The target is the bacterial ribonuclease VapC: MTEYLLDTNIWIGLARGEAGLQKRLQGLRVSQVHCCSVVRGELEFGARKSQRVEANLSGFARLLAPFDSAPFDDGAAARYGVIRAVLEAAGTPIGANDLMIAAVALARDWVVVSRNAREFIRVPGLRVEVW

The starting binder is a nanobody: QVQLQESGGGLVQAGDSLRLSCTTSGSDFSKYGFGWFRQAPGEEREFGASINVFGTTNYADSVKGRFTISRDNAKNTVYLQMNSLKAEDTAVYYCAADGTVSTETPGSYAYWGQGTQVTVSS

Structure prediction before any mutation:
């Protein structure tokens, strides 16, 4: 069974009720769909910068409740080191948070899902889908 | 491993309202989507309403505007508010659950309650 790690912009789209995103998830088991702690951190930051902090925090909490959230653990840290070394040697670095998200996905053999794969496609061995 | 129990059925007059409840046990309620189905005597079980893990709802045309499905994750309960009831709404009503993010058909639901009778007299 293919398992998916949804990037921050996908969760934001789901919070807005975008029908195309829910359709993409149609038929998947809840257990095939993942968040991670880095993505949760980005959602927390976005909510705390917004004009509706409490409402957005509550909305994300409800949205994320069904889904597991993977930590940035030592397995992810090992993948992070490899990826970062490769990308820096190639002169094509990516954003620090995207690098950590990619590392979590690689450690778990998950597909990263994003609205914009521009940085993620630079990561060797990472499977990426744009929804 | 989720168990479902419907309640709130009964005999009502046409035009009345009734609220059905479906309580769950045995598993994490938030990880399930839910549906209400109904079966009149001699007919196949038909879709009424669904609510997915995101709270997005869907309704059969025959009940749109009259029925409202909702979920209360804190109480592990799914509700079906039925307004403007008609004789044609007479049926056994079933609650169903599945671990799929979103589903639209009865064949997709893994768990079913035993049903509660709703009878609407003219």

The site spans target helix residues Leu25, Gln26, Val30, Leu63 and Ala65 and loop residues Leu28, Arg29, Val33, Pro66, Phe67 and Asp68. The binder's CDR3 runs along target residues 25 to 30, while CDR1 and CDR2 meet the region around target Pro66. All edits are in the binder, and numbering is sequential along each chain. Every structure and binding outcome here comes from computation, not experiment.

## Design 1

Glycine 33, which has no steady contact, goes to alanine, and valine 101, against target Leu25 and Val30, to isoleucine. The pair is predicted to help binding and becomes the incumbent. Ile101 also reaches target Leu28, Arg29, Val33 and Phe67, so its extra carbon probably fills a hydrophobic patch better. Ala33 stays off the target but could act indirectly.

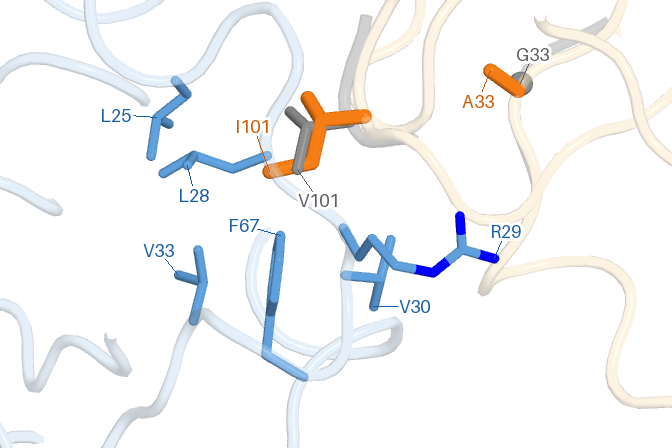
Valine 101 to isoleucine and glycine 33 to alanine, with old side chains gray, new ones orange and target residues, including Leu25, Val30 and Phe67, blue. In every panel, a dashed line is a polar contact in that particular model; some don't hold up in repeat predictions, and the text doesn't count them.

## Design 2

Phenylalanine 54, nestled among target Leu14, Gln22, Leu25, Leu63 and Phe67, goes to leucine. Threonine 56 to isoleucine, threonine 100 to leucine and serine 102 to valine alter contacts with target Gln22, Gly27 and Gln26, respectively. The set is modelled as detrimental to binding. Leu54 keeps only target Phe67, and binder positions 52 and 56 lose their hydrogen bonds to Gln22, likely outweighing new packing elsewhere.

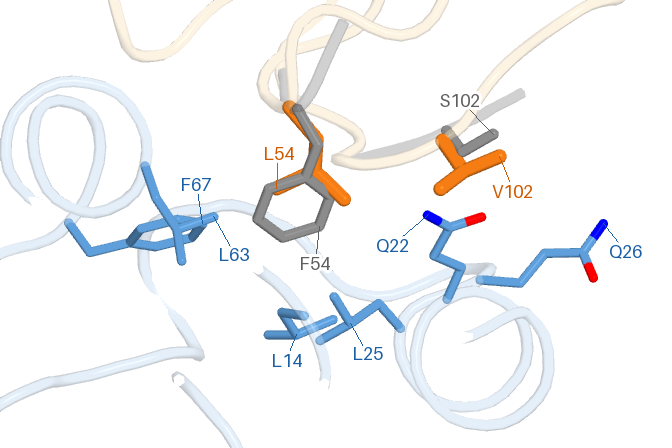
Phenylalanine 54 to leucine and serine 102 to valine, with target Leu25, Gln26 and Phe67.

## Design 3

Threonine 56, hydrogen-bonded to target Gln22, goes to asparagine, and threonine 100, against target Gly27, to phenylalanine. This greatly weakens predicted binding. Asn56 keeps the bond and Phe100 adds target Arg29, but binder Asn52 and Phe54 lose Gln22. The bulky ring may shift the fit.

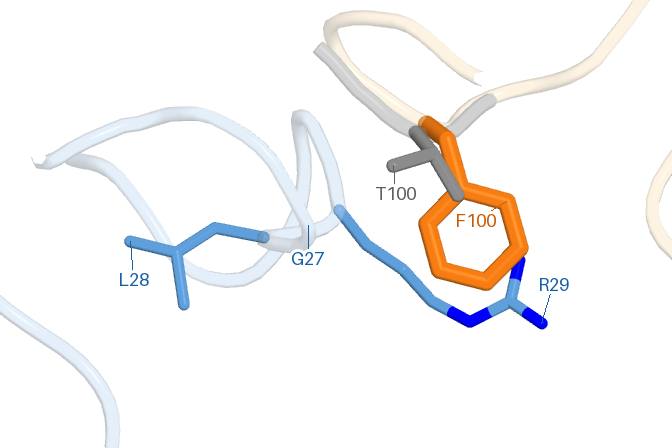
Threonine 100 to phenylalanine, with target Gly27, Leu28 and Arg29.

## Design 4

Glycine 99 goes to asparagine and isoleucine 101 to leucine. The old residues form backbone hydrogen bonds with target Val30 and Leu28, respectively. With these edits, computed binding weakens sharply. No reliable pose emerges, so new contacts cannot be read; altered side-chain shapes may disturb the backbone pairing.

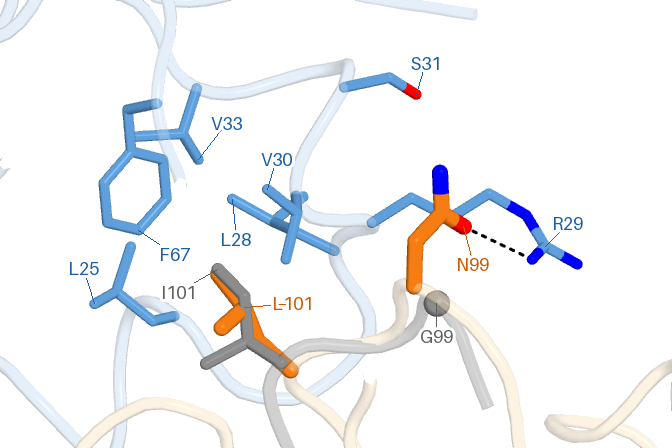
Isoleucine 101 to leucine and glycine 99 to asparagine, with target Leu28, Arg29 and Val30.

## Design 5

The edits are phenylalanine 54 to tyrosine, glycine 99 to serine, threonine 100 to leucine and isoleucine 101 to leucine. Phe54 and Ile101 share target Leu25 and Phe67, while Gly99 and Thr100 meet target Val30 and Gly27. The variant is predicted to bind far worse than the incumbent. Its placement is uncertain, perhaps because both hydrophobic anchors change at once.

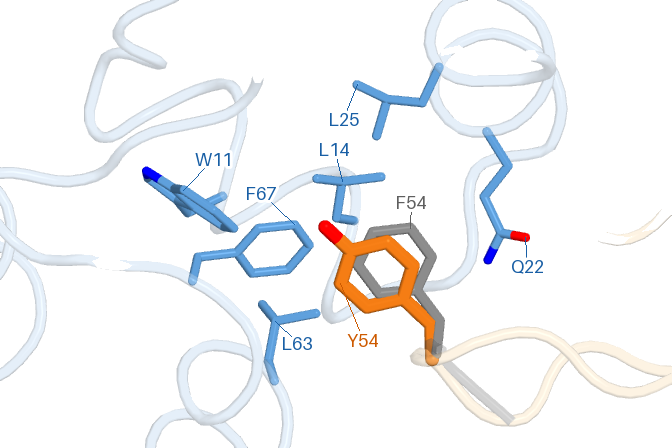
Phenylalanine 54 to tyrosine, laid onto the earlier pose, with target Trp11, Leu25 and Phe67.

## Design 6

Threonine 56, bonded to target Gln22, goes to isoleucine, and alanine 110, without steady contact, to aspartate. The pair badly hurts modelled binding. Asp110 gains a salt bridge to target Arg29, but Ile56 only grazes Gln22, and binder Asn52 and Phe54 let go of it. The new charge pair apparently cannot compensate.

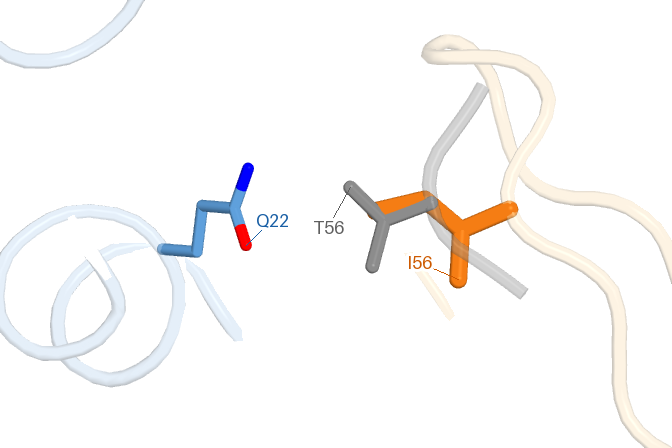
Threonine 56 to isoleucine, with target Gln22.

## Design 7

Serine 30, brushing target Ala65 and Pro66, goes to isoleucine, and phenylalanine 54, on the target's leucines and Phe67, to arginine. For predicted binding, this is strongly detrimental. The binder finds no dependable position, plausibly because arginine brings charge to an oily surface.

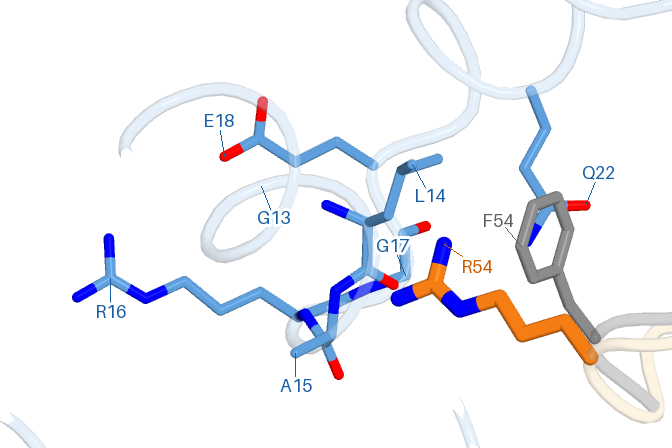
Phenylalanine 54 to arginine, laid onto the earlier pose, with target Leu14, Glu18 and Gln22.

## Design 8

Lysine 31, on target Pro66, goes to methionine. Asparagine 52 to tyrosine and threonine 56 to asparagine change both hydrogen-bond partners of target Gln22, and isoleucine 101, in the hydrophobic patch, goes to alanine. The combination greatly weakens expected binding. No trustworthy complex results; lost bulk at 101 is one possible cause.

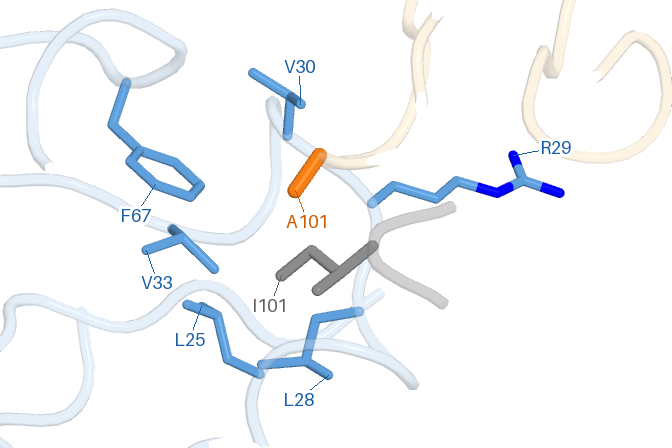
Isoleucine 101 to alanine, with target Leu25, Val30 and Phe67.

## Design 9

Serine 30, lightly touching target Ala65 and Pro66, goes to proline, and threonine 100, on target Gly27, to alanine. With these edits, predicted binding improves, and both carry forward. Pro30 rests against Ala65 and Pro66, binder Val53 also meets Pro66, and Ala100 just skims target residues 28 to 30. Proline's rigid, nonpolar ring may suit this surface, though neither edit is tested alone.

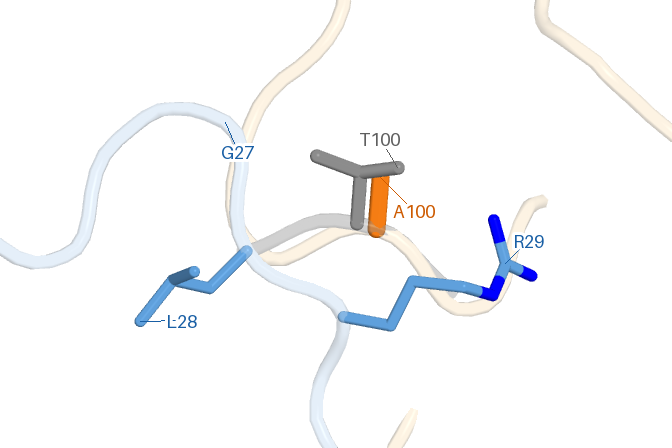
Threonine 100 to alanine, with target Gly27, Leu28 and Arg29.

## Design 10

Lysine 31, salt-bridged to target Asp68, goes to arginine, and valine 53, on target Pro66, to phenylalanine. Phenylalanine 54, against target Leu25, Leu63 and Phe67, goes to tyrosine, and the lightly engaged alanine 100 to glycine. The variant is computed to be a much worse binder than the incumbent. Its pose is unresolved; three enlarged side chains may crowd the interface.

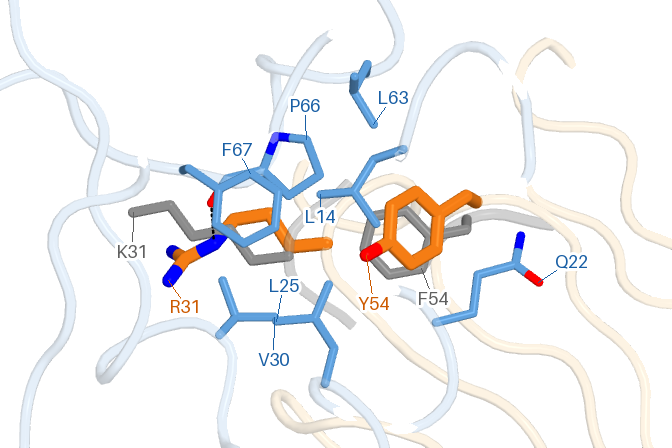
Phenylalanine 54 to tyrosine and lysine 31 to arginine, with target Leu25, Pro66 and Phe67.

## Design 11

Aspartate 98, salt-bridged to target Arg29, goes to serine, and isoleucine 101, on target Leu25, Leu28 and Val30, to phenylalanine. The pair hurts predicted binding. Phe101 keeps the backbone bond and adds target Arg29, Val33 and Phe67, whereas Ser98 makes no lasting contact. The missing salt bridge is a likely cost.

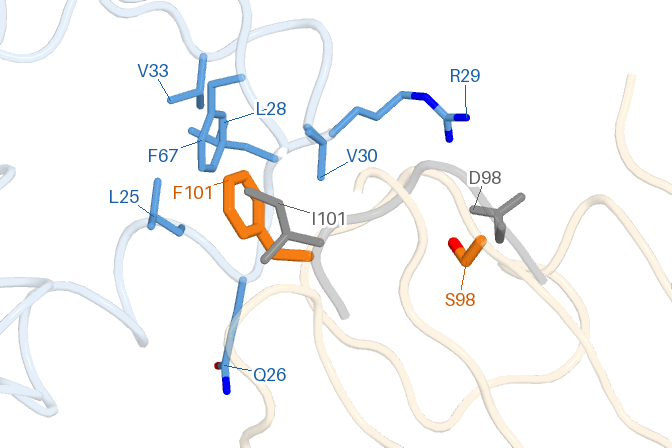
Isoleucine 101 to phenylalanine and aspartate 98 to serine, with target Arg29, Val33 and Phe67.

## Design 12

Glycine 99 to proline and isoleucine 101 to arginine replace the backbone partners of target Val30 and Leu28. For modelled binding, this is highly detrimental. No convincing pose appears. Proline lacks a backbone amide hydrogen and arginine puts charge in the hydrophobic patch, so either could be responsible.

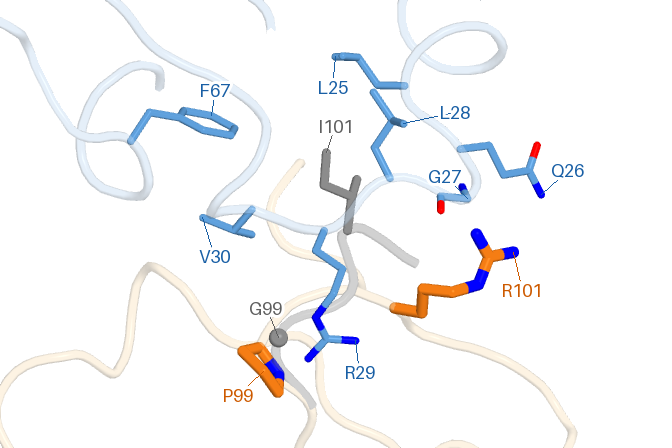
Isoleucine 101 to arginine and glycine 99 to proline, laid onto the earlier pose, with target Leu28 and Val30.

## Design 13

Threonine 56, bonded to target Gln22, goes to leucine, and glycine 99, paired with target Val30, to glutamate. With these edits, predicted binding weakens. Glu99 keeps the backbone bond and gains a salt bridge to target Arg29, so a side chain can fit here. Leu56 touches Gln22 without a hydrogen bond and binder Phe54 loses that residue, which may contribute.

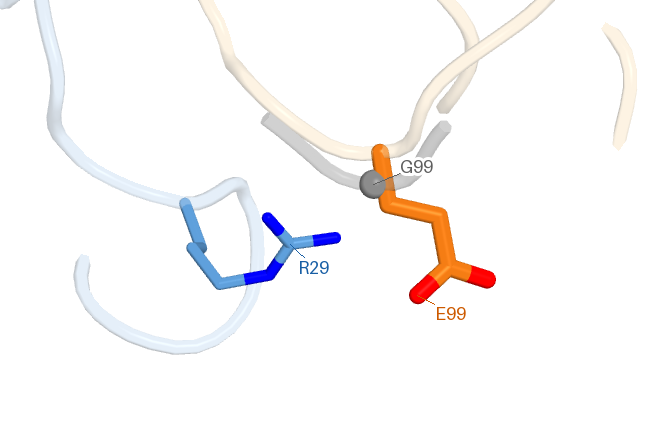
Glycine 99 to glutamate, with target Arg29.

## Design 14

Proline 30 to leucine and lysine 31 to isoleucine alter the contacts around target Pro66 and Asp68. Alanine 100 to aspartate and isoleucine 101 to glutamate alter those around target Leu28 and Val30. The variant is expected to bind far worse than the incumbent. It cannot be placed reliably; burying a carboxylate and removing the lysine's salt bridge are both plausible penalties.

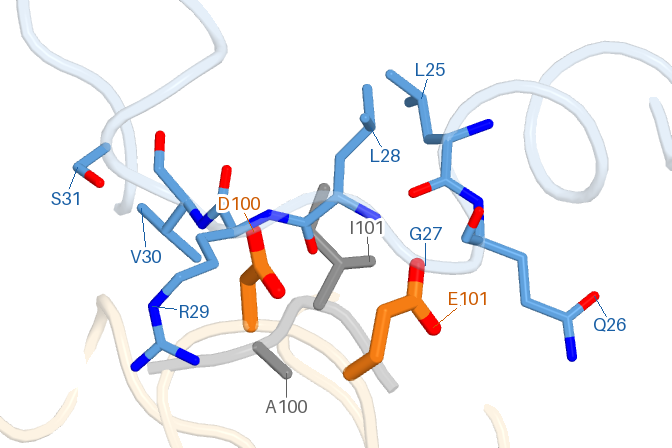
Isoleucine 101 to glutamate and alanine 100 to aspartate, laid onto the earlier pose, with target Leu25, Arg29 and Val30.

## Design 15

Proline 30 to tryptophan and valine 53 to tyrosine replace residues on target Pro66. Phenylalanine 54 to histidine and isoleucine 101 to arginine replace residues on target Leu25. The set severely hurts computed binding. The docking is uncertain, possibly because both anchors become more polar.

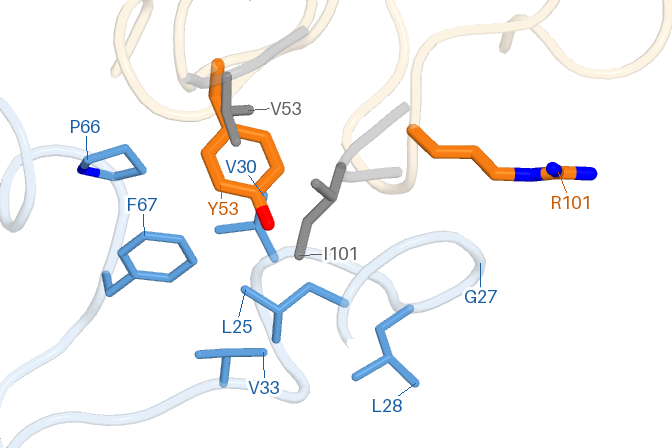
Isoleucine 101 to arginine and valine 53 to tyrosine, laid onto the earlier pose, with target Leu25, Val30 and Pro66.

## Design 16

Proline 30, on target Ala65 and Pro66, goes to leucine. Beside target Gln22, asparagine 52 goes to isoleucine and threonine 56 to serine, while isoleucine 101, in the hydrophobic patch, goes to lysine. The predicted effect on binding is very detrimental. No clear pose emerges, and charge at 101 is again a suspect.

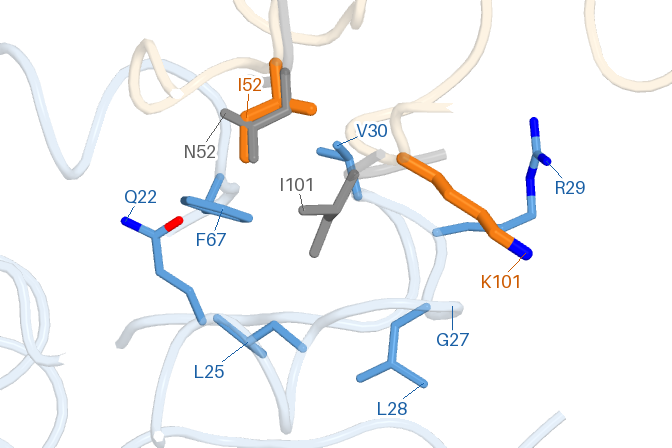
Isoleucine 101 to lysine and asparagine 52 to isoleucine, laid onto the earlier pose, with target Gln22, Leu25 and Val30.

## Design 17

The edits are asparagine 58 to threonine, serine 102 to glycine, glutamate 104 to isoleucine and proline 106 to serine. None of these positions steadily touches the target in the incumbent. The set strengthens predicted binding and is kept. Only Gly102 gains a contact, a backbone hydrogen bond to target Gln26, while binder Phe54 and Thr56 lose target Gln22. Glycine's flexibility may extend the backbone pairing, though the other edits could help indirectly.

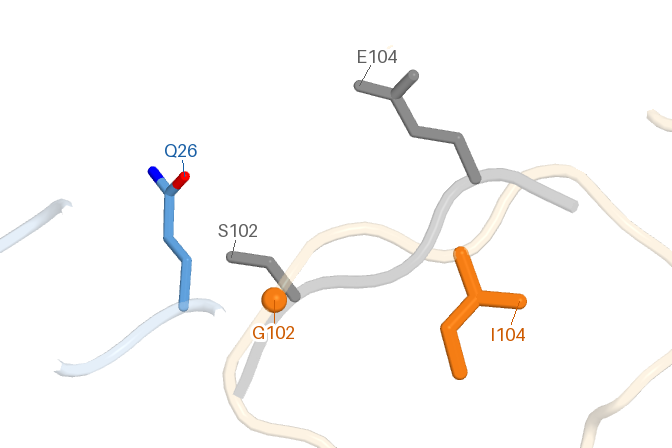
Serine 102 to glycine and glutamate 104 to isoleucine, with target Gln26.

## What the predictions favor

The best overall is design 17, which also carries the edits of designs 1 and 9. It is predicted to bind far better than the start, with a confidently modelled interface.

Its sequence is: QVQLQESGGGLVQAGDSLRLSCTTSGSDFPKYAFGWFRQAPGEEREFGASINVFGTTTYADSVKGRFTISRDNAKNTVYLQMNSLKAEDTAVYYCAADGAIGTITSGSYAYWGQGTQVTVSS

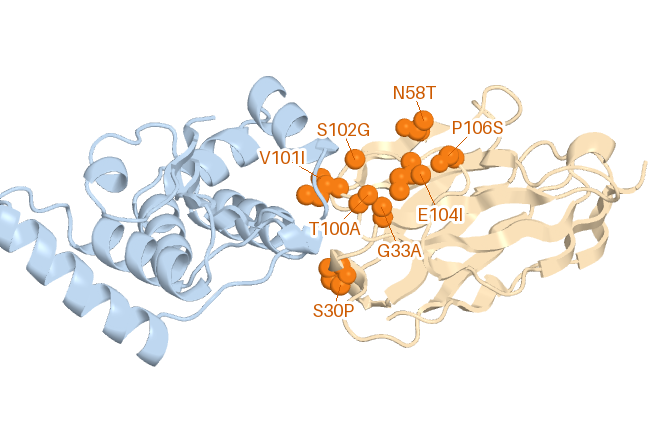
The whole final complex, with the target pale blue, the binder pale orange and side chains that differ from the start as orange spheres.

The predictions favor two hydrophobic binder anchors: Phe54 on target Leu25, Leu63 and Phe67, and Ile101 on target Leu25, Leu28, Val30 and Phe67. Binder Gly99, Ile101 and Gly102 pair with the target backbone at Val30, Leu28 and Gln26. Two salt bridges complete the hold, binder Asp98 to target Arg29 and binder Lys31 to target Asp68. Compact nonpolar residues, such as binder Pro30 and Val53, suit the target's Ala65 and Pro66, and a small residue appears preferable at binder position 100.

The predictions disfavor charge at either anchor, replacing Phe54, bulk at 100 and removing either salt bridge. Extra salt bridges to target Arg29 do not rescue the designs carrying them, and hydrogen bonds to target Gln22 appear dispensable, although no design replacing Thr56 advances. Because every design combines edits, these preferences for single positions remain inferences.